# Side-chain swaps in an antibody Fv against 8-oxo-dGTP diphosphatase

The target is 8-oxo-dGTP diphosphatase from Planctomycetota.

Target sequence: MSSVTRIAIAVVERDGRYLVGLRTKQQTLAGKAEFPGGKVEANETFEAAAIRECLEETGLEIEIVSHLDSVEWDYDHGRIALEFILCRVGSQQEPRPPFRWVAGNELPNLDWPDANQTVIQKL

Starting Fv, with heavy (HC) and light (LC) chains each numbered sequentially: VH: QVQLVQSGAEVKKPGSSVKVSCKASGYTSTVLYISWVRQAPGQGLEYLGYIILYYGLTNYNDKFKGRVTITADKSTSTAYMELSSLRSEDTAVYYCARARRDKTVFYIDVWGQGTMVTVSS VL: DVVMTQSPLSLPVTLGQPASISCRSSQSLLDFFGDYSLYWFQQRPGQSPRRLIYKASNRASGVPDRFSGSGSGTDFTLKISRVEAEDVGVYYCMQSIEDPPTFGQGTKLEIK

Predicted structure:
Amino acid sequence: MSSVTRIAIAVVERDGRYLVGLRTKQQTLAGKAEFPGGKVEANETFEAAAIRECLEETGLEIEIVSHLDSVEWDYDHGRIALEFILCRVGSQQEPRPPFRWVAGNELPNLDWPDANQTVIQKL
Amino acid sequence: QVQLVQSGAEVKKPGSSVKVSCKASGYTSTVLYISWVRQAPGQGLEYLGYIILYYGLTNYNDKFKGRVTITADKSTSTAYMELSSLRSEDTAVYYCARARRDKTVFYIDVWGQGTMVTVSS
Amino acid sequence: DVVMTQSPLSLPVTLGQPASISCRSSQSLLDFFGDYSLYWFQQRPGQSPRRLIYKASNRASGVPDRFSGSGSGTDFTLKISRVEAEDVGVYYCMQSIEDPPTFGQGTKLEIK
Repeated sequence: MSSVTRIAIAVVERDGRYLVGLRTKQQTLAGKAEFPGGKVEANETFEAAAIRECLEETGLEIEIVSHLDSVEWDYDHGRIALEFILCRVGSQQEPRPPFRWVAGNELPNLDWPDANQTVIQKL
Repeated sequence: QVQLVQSGAEVKKPGSSVKVSCKASGYTSTVLYISWVRQAPGQGLEYLGYIILYYGLTNYNDKFKGRVTITADKSTSTAYMELSSLRSEDTAVYYCARARRDKTVFYIDVWGQGTMVTVSS
Repeated sequence: DVVMTQSPLSLPVTLGQPASISCRSSQSLLDFFGDYSLYWFQQRPGQSPRRLIYKASNRASGVPDRFSGSGSGTDFTLKISRVEAEDVGVYYCMQSIEDPPTFGQGTKLEIK
């Protein structure tokens, strides 16, 4: 029996730039681009999870702006539901590596997982 | 780095409850997962559940449904695990441990010193 | 629950020789993001467990490079290239692909 894992993805924008990380060579998908995000916990909203995961991964405090996209994806033993949520920072904070600010027009030049492709086209 | 200090050993009678504390220090993030794992004498490890300390979000192993309650006191950075209706087979060392989540991957990286709970009549 | 099966359960090894511990899961541990949710812990006599390997093959900070993890799908291995006296203890694998996380039975490594 497959279950649905809910994932919140924080698409954080500042002055035409987006908060993006690169997976390290110690990870299976080394070199692929990623947004902050992770599993939505029981009794947690997608928005709350985006804020929590962004803080944990990047150190940045963010505010929710709007929903961007929803993607469902089948994989080996289950189904994943991704929510891409547009966010902003309230101040000129700098993220913890490997996250950095990337210009919106450079996003298509990065190597993204397939699940991100539709969102990248909208930015 | 993160340090986890647990309360001392307890001797309890069957049918009673025990509440073990786990004080966290040395962390730099407000996202702090505290897991609880037990180990009966001479046995392996068994997962009980976790709390995200400052968010109060919990997750329990259904095996312990109704007997385990995990709580936190944010002002003291302390997590608690309470096990009720104690039986002799609950005799074990109870560990708290810091857990982390990277996207969906959940793992345990820092362990407390353990708390021996002995249930005997 | 995902069942984790370790072998051997007891592993006597001569000092300086290699050791290998197997861990098999009842389902694939590959997550959506391409990482294996498989971890190894060491528990020395009288001590709390400590982390060794995360995501199947990544050595945790402070772990000697004689320890290595490998594997994919449902079959994983922890190797010690040259066993030292301090390596005595019980080794556990753990999965976190599904709640609750579950552990293997443990492998007791002893010097013979």

All structures and outcomes here are computed predictions, and none comes from an experiment.

## Step 1: LC F32A

Replacing LC Phe32 in CDR-L1 with alanine gives a large predicted loss. The phenyl ring rests against target Trp73, Tyr75, Ile80, Leu82 and Ala115, whereas the alanine variant cannot be placed reliably on the target. A methyl group is probably too small to cover this aromatic and aliphatic patch. The starting design remains the current lead.

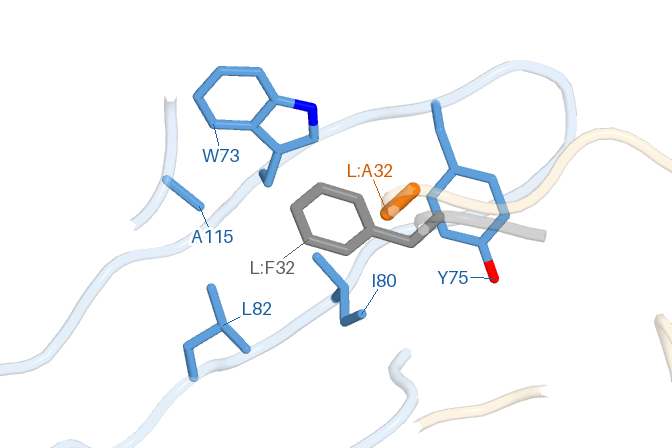
LC F32A beside target Trp73, Tyr75, Ile80, Leu82 and Ala115, with the old side chain gray, the new one orange and target residues blue. The close-ups each come from a single predicted structure, whose polar contacts are dashed; the text counts only contacts that most of the models share.

## Step 2: LC Y54F

The framework swap LC Y54F leaves predicted binding essentially unchanged. Tyrosine only grazes target Gln26, and phenylalanine makes no lasting contact, so the hydroxyl appears to contribute little. The swap is not kept.

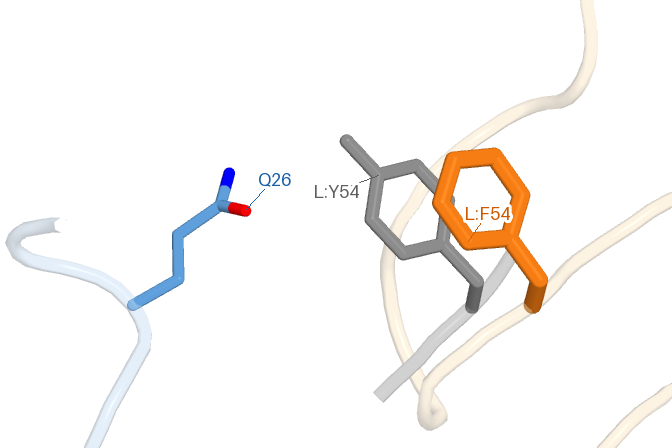
LC Y54F near target Gln26.

## Step 3: HC V105Q

HC V105Q, in CDR-H3, is predicted to strengthen binding and becomes part of the current lead. Neither valine nor glutamine touches the target consistently. Elsewhere, HC Tyr33 gains packing against target Glu41 while HC Leu57 loses it. A polar side chain may suit this loop position better, but the contacts do not explain the gain.

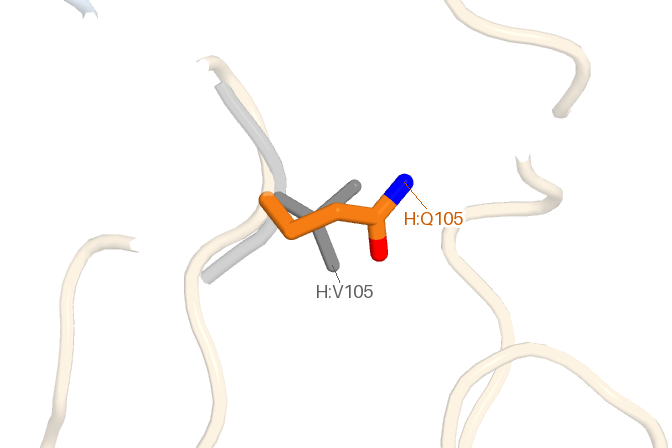
HC V105Q, with no target residue close enough to be drawn.

## Step 4: LC D35L

With LC D35L in CDR-L1, expected affinity stays about level. Aspartate forms a salt bridge with target Arg23 and hydrogen bonds to the side chain and backbone of target Thr28. Leucine gives these up, and LC Phe32 loses touch with target Ala115. The polar contacts may be worth little more than the interactions with water that they replace. The current lead keeps aspartate.

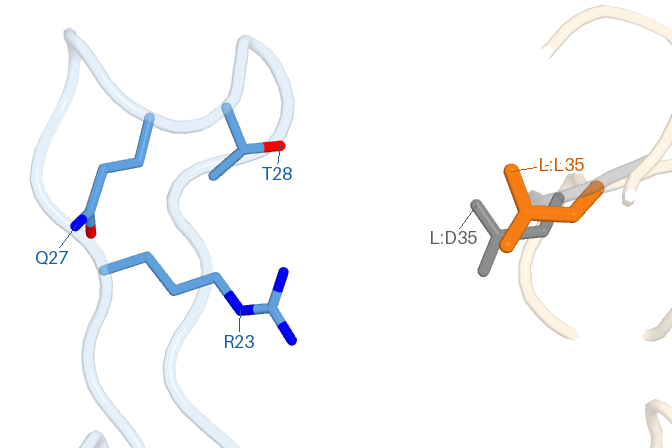
LC D35L beside target Arg23, Gln27 and Thr28.

## Step 5: HC T30P

The modelled interface improves with HC T30P in CDR-H1, and the swap is carried forward. Threonine only brushes target Leu55, whereas proline packs against it. HC Asn59 also picks up target Ala42, although LC Phe32 loses target Leu82 and Ala115, and LC Asp35 loses its bond to the target Thr28 backbone. Proline's nonpolar ring plausibly suits a leucine neighbor and may also stiffen the loop.

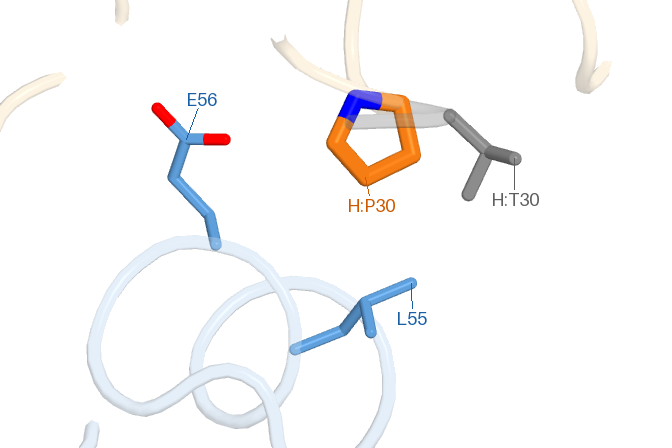
HC T30P beside target Leu55 and Glu56.

## Step 6: LC I97Q and LC D99Y

Together, the CDR-L3 swaps LC I97Q and LC D99Y are expected to reduce affinity sharply, and both are dropped. In the current lead, LC Ile97 lies against target His77 and LC Asp99 just reaches target Lys39. The variant has no dependable bound arrangement. Lost nonpolar packing, lost negative charge or added bulk could be responsible, and the two swaps cannot be judged separately.

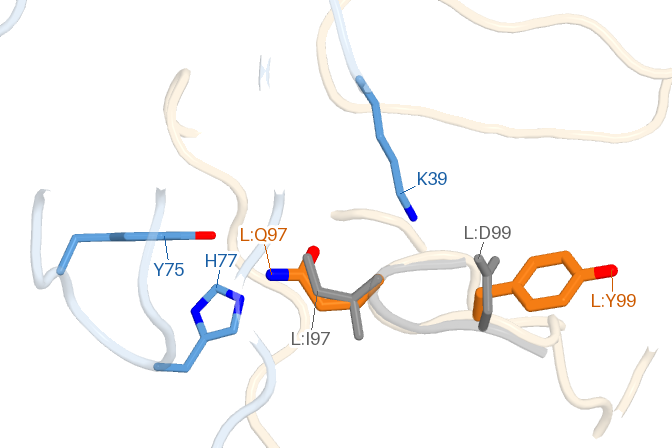
LC I97Q and LC D99Y, laid onto the earlier design's pose, near target Lys39, Tyr75 and His77.

## Step 7: HC Y54K and HC Y107E

Combining HC Y54K in CDR-H2 with HC Y107E in CDR-H3 brings a predicted gain, and both enter the current lead. Neither tyrosine holds a stable contact with the target. The new lysine packs against target Leu55, presumably through its methylene groups, while the glutamate finds no steady partner. HC Asn59 loses its contact with target Ala42. The added packing is a possible explanation, but neither swap can be credited alone.

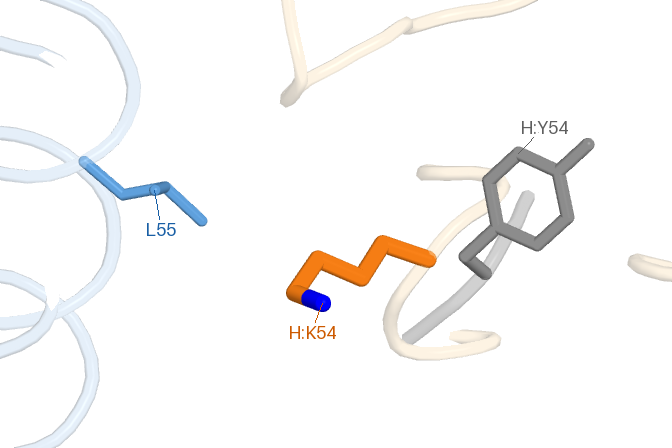
HC Y54K beside target Leu55.

## Step 8: HC Y55M

HC Y55M in CDR-H2 makes no appreciable difference to predicted binding. Methionine lies against target Arg52 as tyrosine does, suggesting that this contact needs no aromatic ring. HC Leu57 regains target Glu41, while HC Lys54 loses target Leu55. Tyrosine is retained.

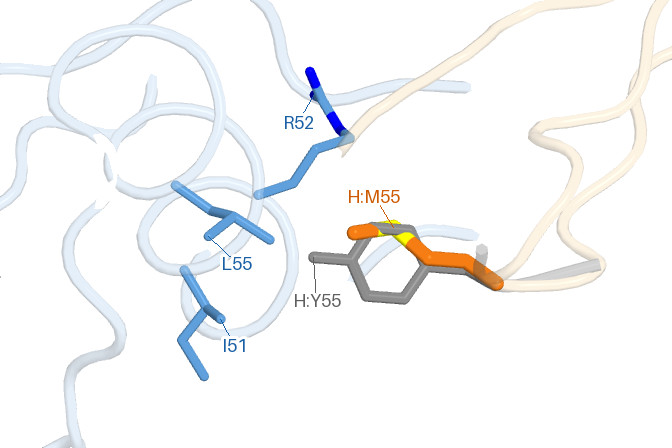
HC Y55M beside target Ile51, Arg52 and Leu55.

## Step 9: HC I52D

The modelled interface deteriorates markedly with HC I52D in CDR-H2. Isoleucine lightly touches target Glu41 and Arg52, and aspartate keeps only the faint arginine contact. HC Tyr33 shifts its hydrogen bond and packing from target Glu41 to Glu56, HC Val31 loses target Arg52, and HC Asp102 comes near the like-charged target Glu57. A carboxylate beside target Glu41 probably unsettles a network that the compact, uncharged isoleucine accommodates. Isoleucine stays.

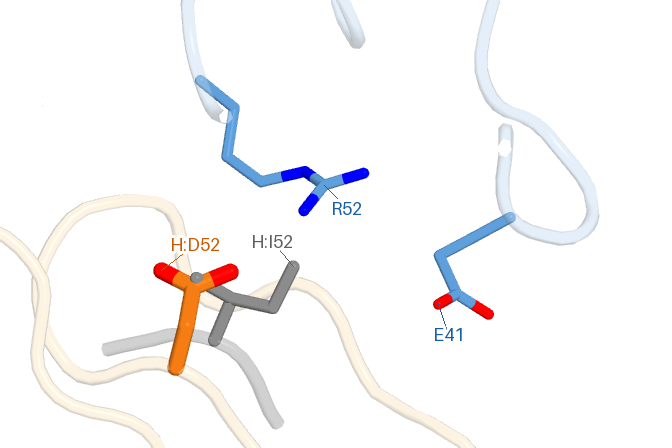
HC I52D beside target Glu41 and Arg52.

## Step 10: HC Y50E

HC Y50E, also in CDR-H2, is predicted to weaken binding greatly and is set aside. The tyrosine hydroxyl hydrogen bonds to target Glu41, but with glutamate the model yields no trustworthy complex. The likely cause is that a hydrogen-bond donor gives way to a negative charge facing another carboxylate.

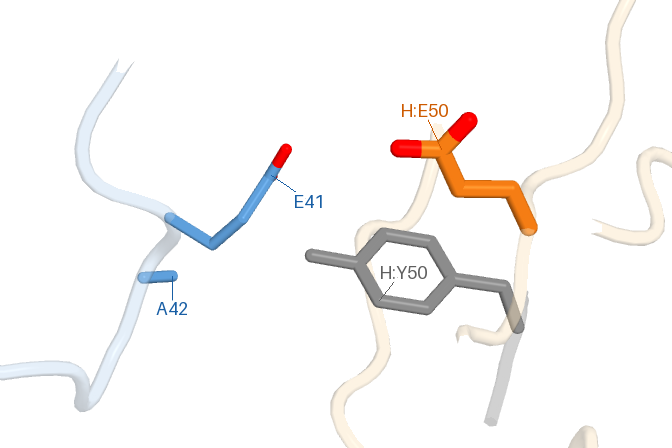
HC Y50E beside target Glu41 and Ala42.

## Step 11: HC I52Y and LC D35Q

Pairing HC I52Y with LC D35Q produces a predicted loss. HC Tyr52 packs against target Arg52 more fully than isoleucine does, but lacks the light contact with target Glu41. LC Gln35 replaces a hydrogen bond to target Thr28 with packing, and HC Lys103 gains a bond to the target Phe35 backbone. These contacts do not readily explain the loss. Steps 4 and 9 hint that HC position 52 is the more sensitive site, though its effect is not isolated here. Neither swap is kept.

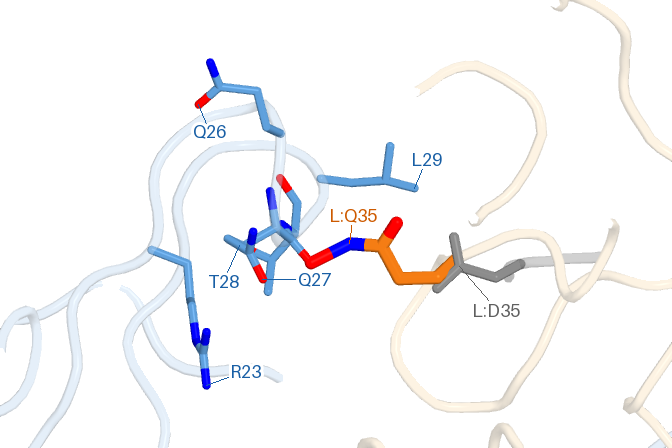
LC D35Q near target Arg23, Gln26, Gln27, Thr28 and Leu29.

## Step 12: HC S29W

Predicted affinity holds steady with HC S29W in CDR-H1. Serine and tryptophan both merely skim target Glu56, and HC Lys103 again gains a bond to the target Phe35 backbone. The large indole seems to find room but little to grip, and the current lead keeps serine.

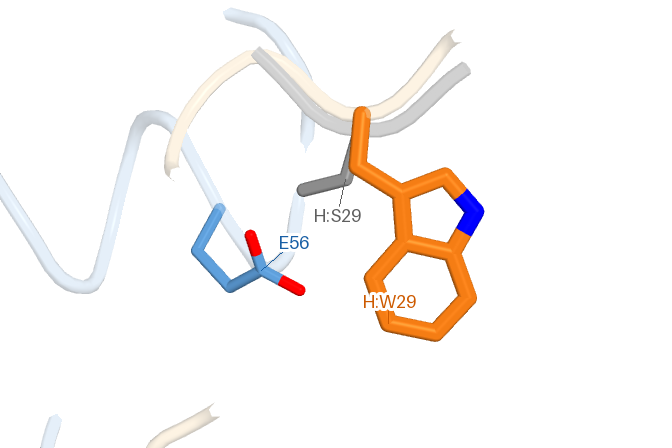
HC S29W near target Glu56.

## Step 13: LC F33M

LC F33M in CDR-L1 is predicted to be roughly neutral. Phenylalanine sits against target Ile7 and Arg23, whereas methionine makes only glancing contact with target Arg23, Thr28 and Leu29. Neighboring LC Phe32 takes up the packing against target Ile7, which may compensate. The swap is not adopted.

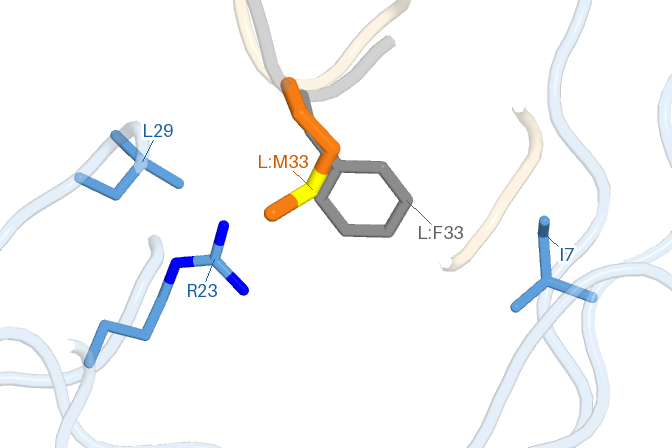
LC F33M beside target Ile7, Arg23 and Leu29.

## Step 14: HC R101K

A large predicted loss follows HC R101K in CDR-H3, so arginine stays. Both side chains pack against target Lys39 and form a salt bridge with target Glu41, and lysine even avoids arginine's close approach to the positive charge of target Lys39. HC Tyr50 gains packing against target Glu41, but HC Tyr33 leaves that residue for target Glu56 and HC Val31 loses target Arg52, as in step 9. Arginine's broad guanidinium group may organize this region in a way that charge alone cannot.

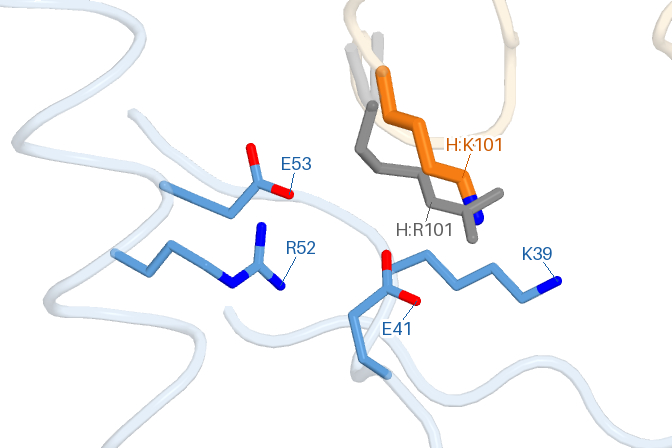
HC R101K among target Lys39, Glu41, Arg52 and Glu53.

## The design carrying HC T30P, Y54K, V105Q and Y107E

The best design overall is the one from step 7, which carries these four HC swaps and shows a large predicted gain over the start. Its interface is modelled with confidence.

Final sequence: VH: QVQLVQSGAEVKKPGSSVKVSCKASGYTSPVLYISWVRQAPGQGLEYLGYIILKYGLTNYNDKFKGRVTITADKSTSTAYMELSSLRSEDTAVYYCARARRDKTQFEIDVWGQGTMVTVSS VL: DVVMTQSPLSLPVTLGQPASISCRSSQSLLDFFGDYSLYWFQQRPGQSPRRLIYKASNRASGVPDRFSGSGSGTDFTLKISRVEAEDVGVYYCMQSIEDPPTFGQGTKLEIK

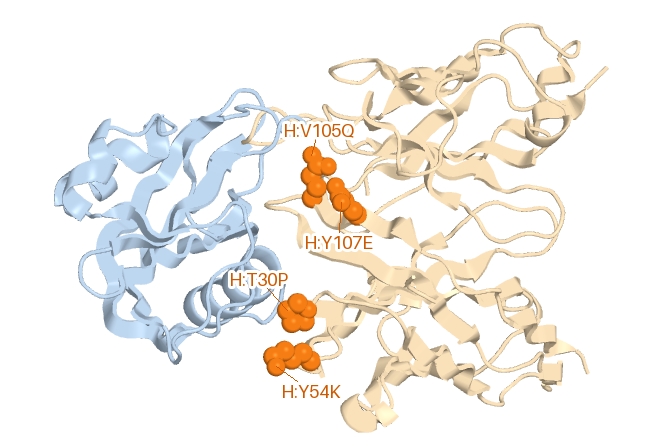
The whole final complex, with the target pale blue, the binder pale orange and side chains that differ from the start as orange spheres.

## What the target wants from a binder

The predictions favor a large hydrophobic side chain, here phenylalanine, at LC position 32, facing target Trp73, Tyr75 and Ile80. Around target Glu41 and Arg52, they favor hydrogen bonds from HC Tyr33 and Tyr50, compact nonpolar HC Ile52, and arginine at HC position 101. HC Lys103 also forms salt bridges with target Glu34 and Glu57, although no swap tests their importance.

Near target Leu55, proline is favored at HC position 30. HC Lys54 packs there too, but is supported only in combination with HC Glu107. Glutamine is preferred to valine at HC position 105 despite making no steady contact. HC positions 29 and 55 and LC positions 33, 35 and 54 tolerate the single swaps tried.

The predictions argue against shrinking LC Phe32, placing acids at HC positions 50 or 52, and treating lysine as equivalent to HC Arg101. They also disfavor LC I97Q paired with LC D99Y, and HC I52Y paired with LC D35Q.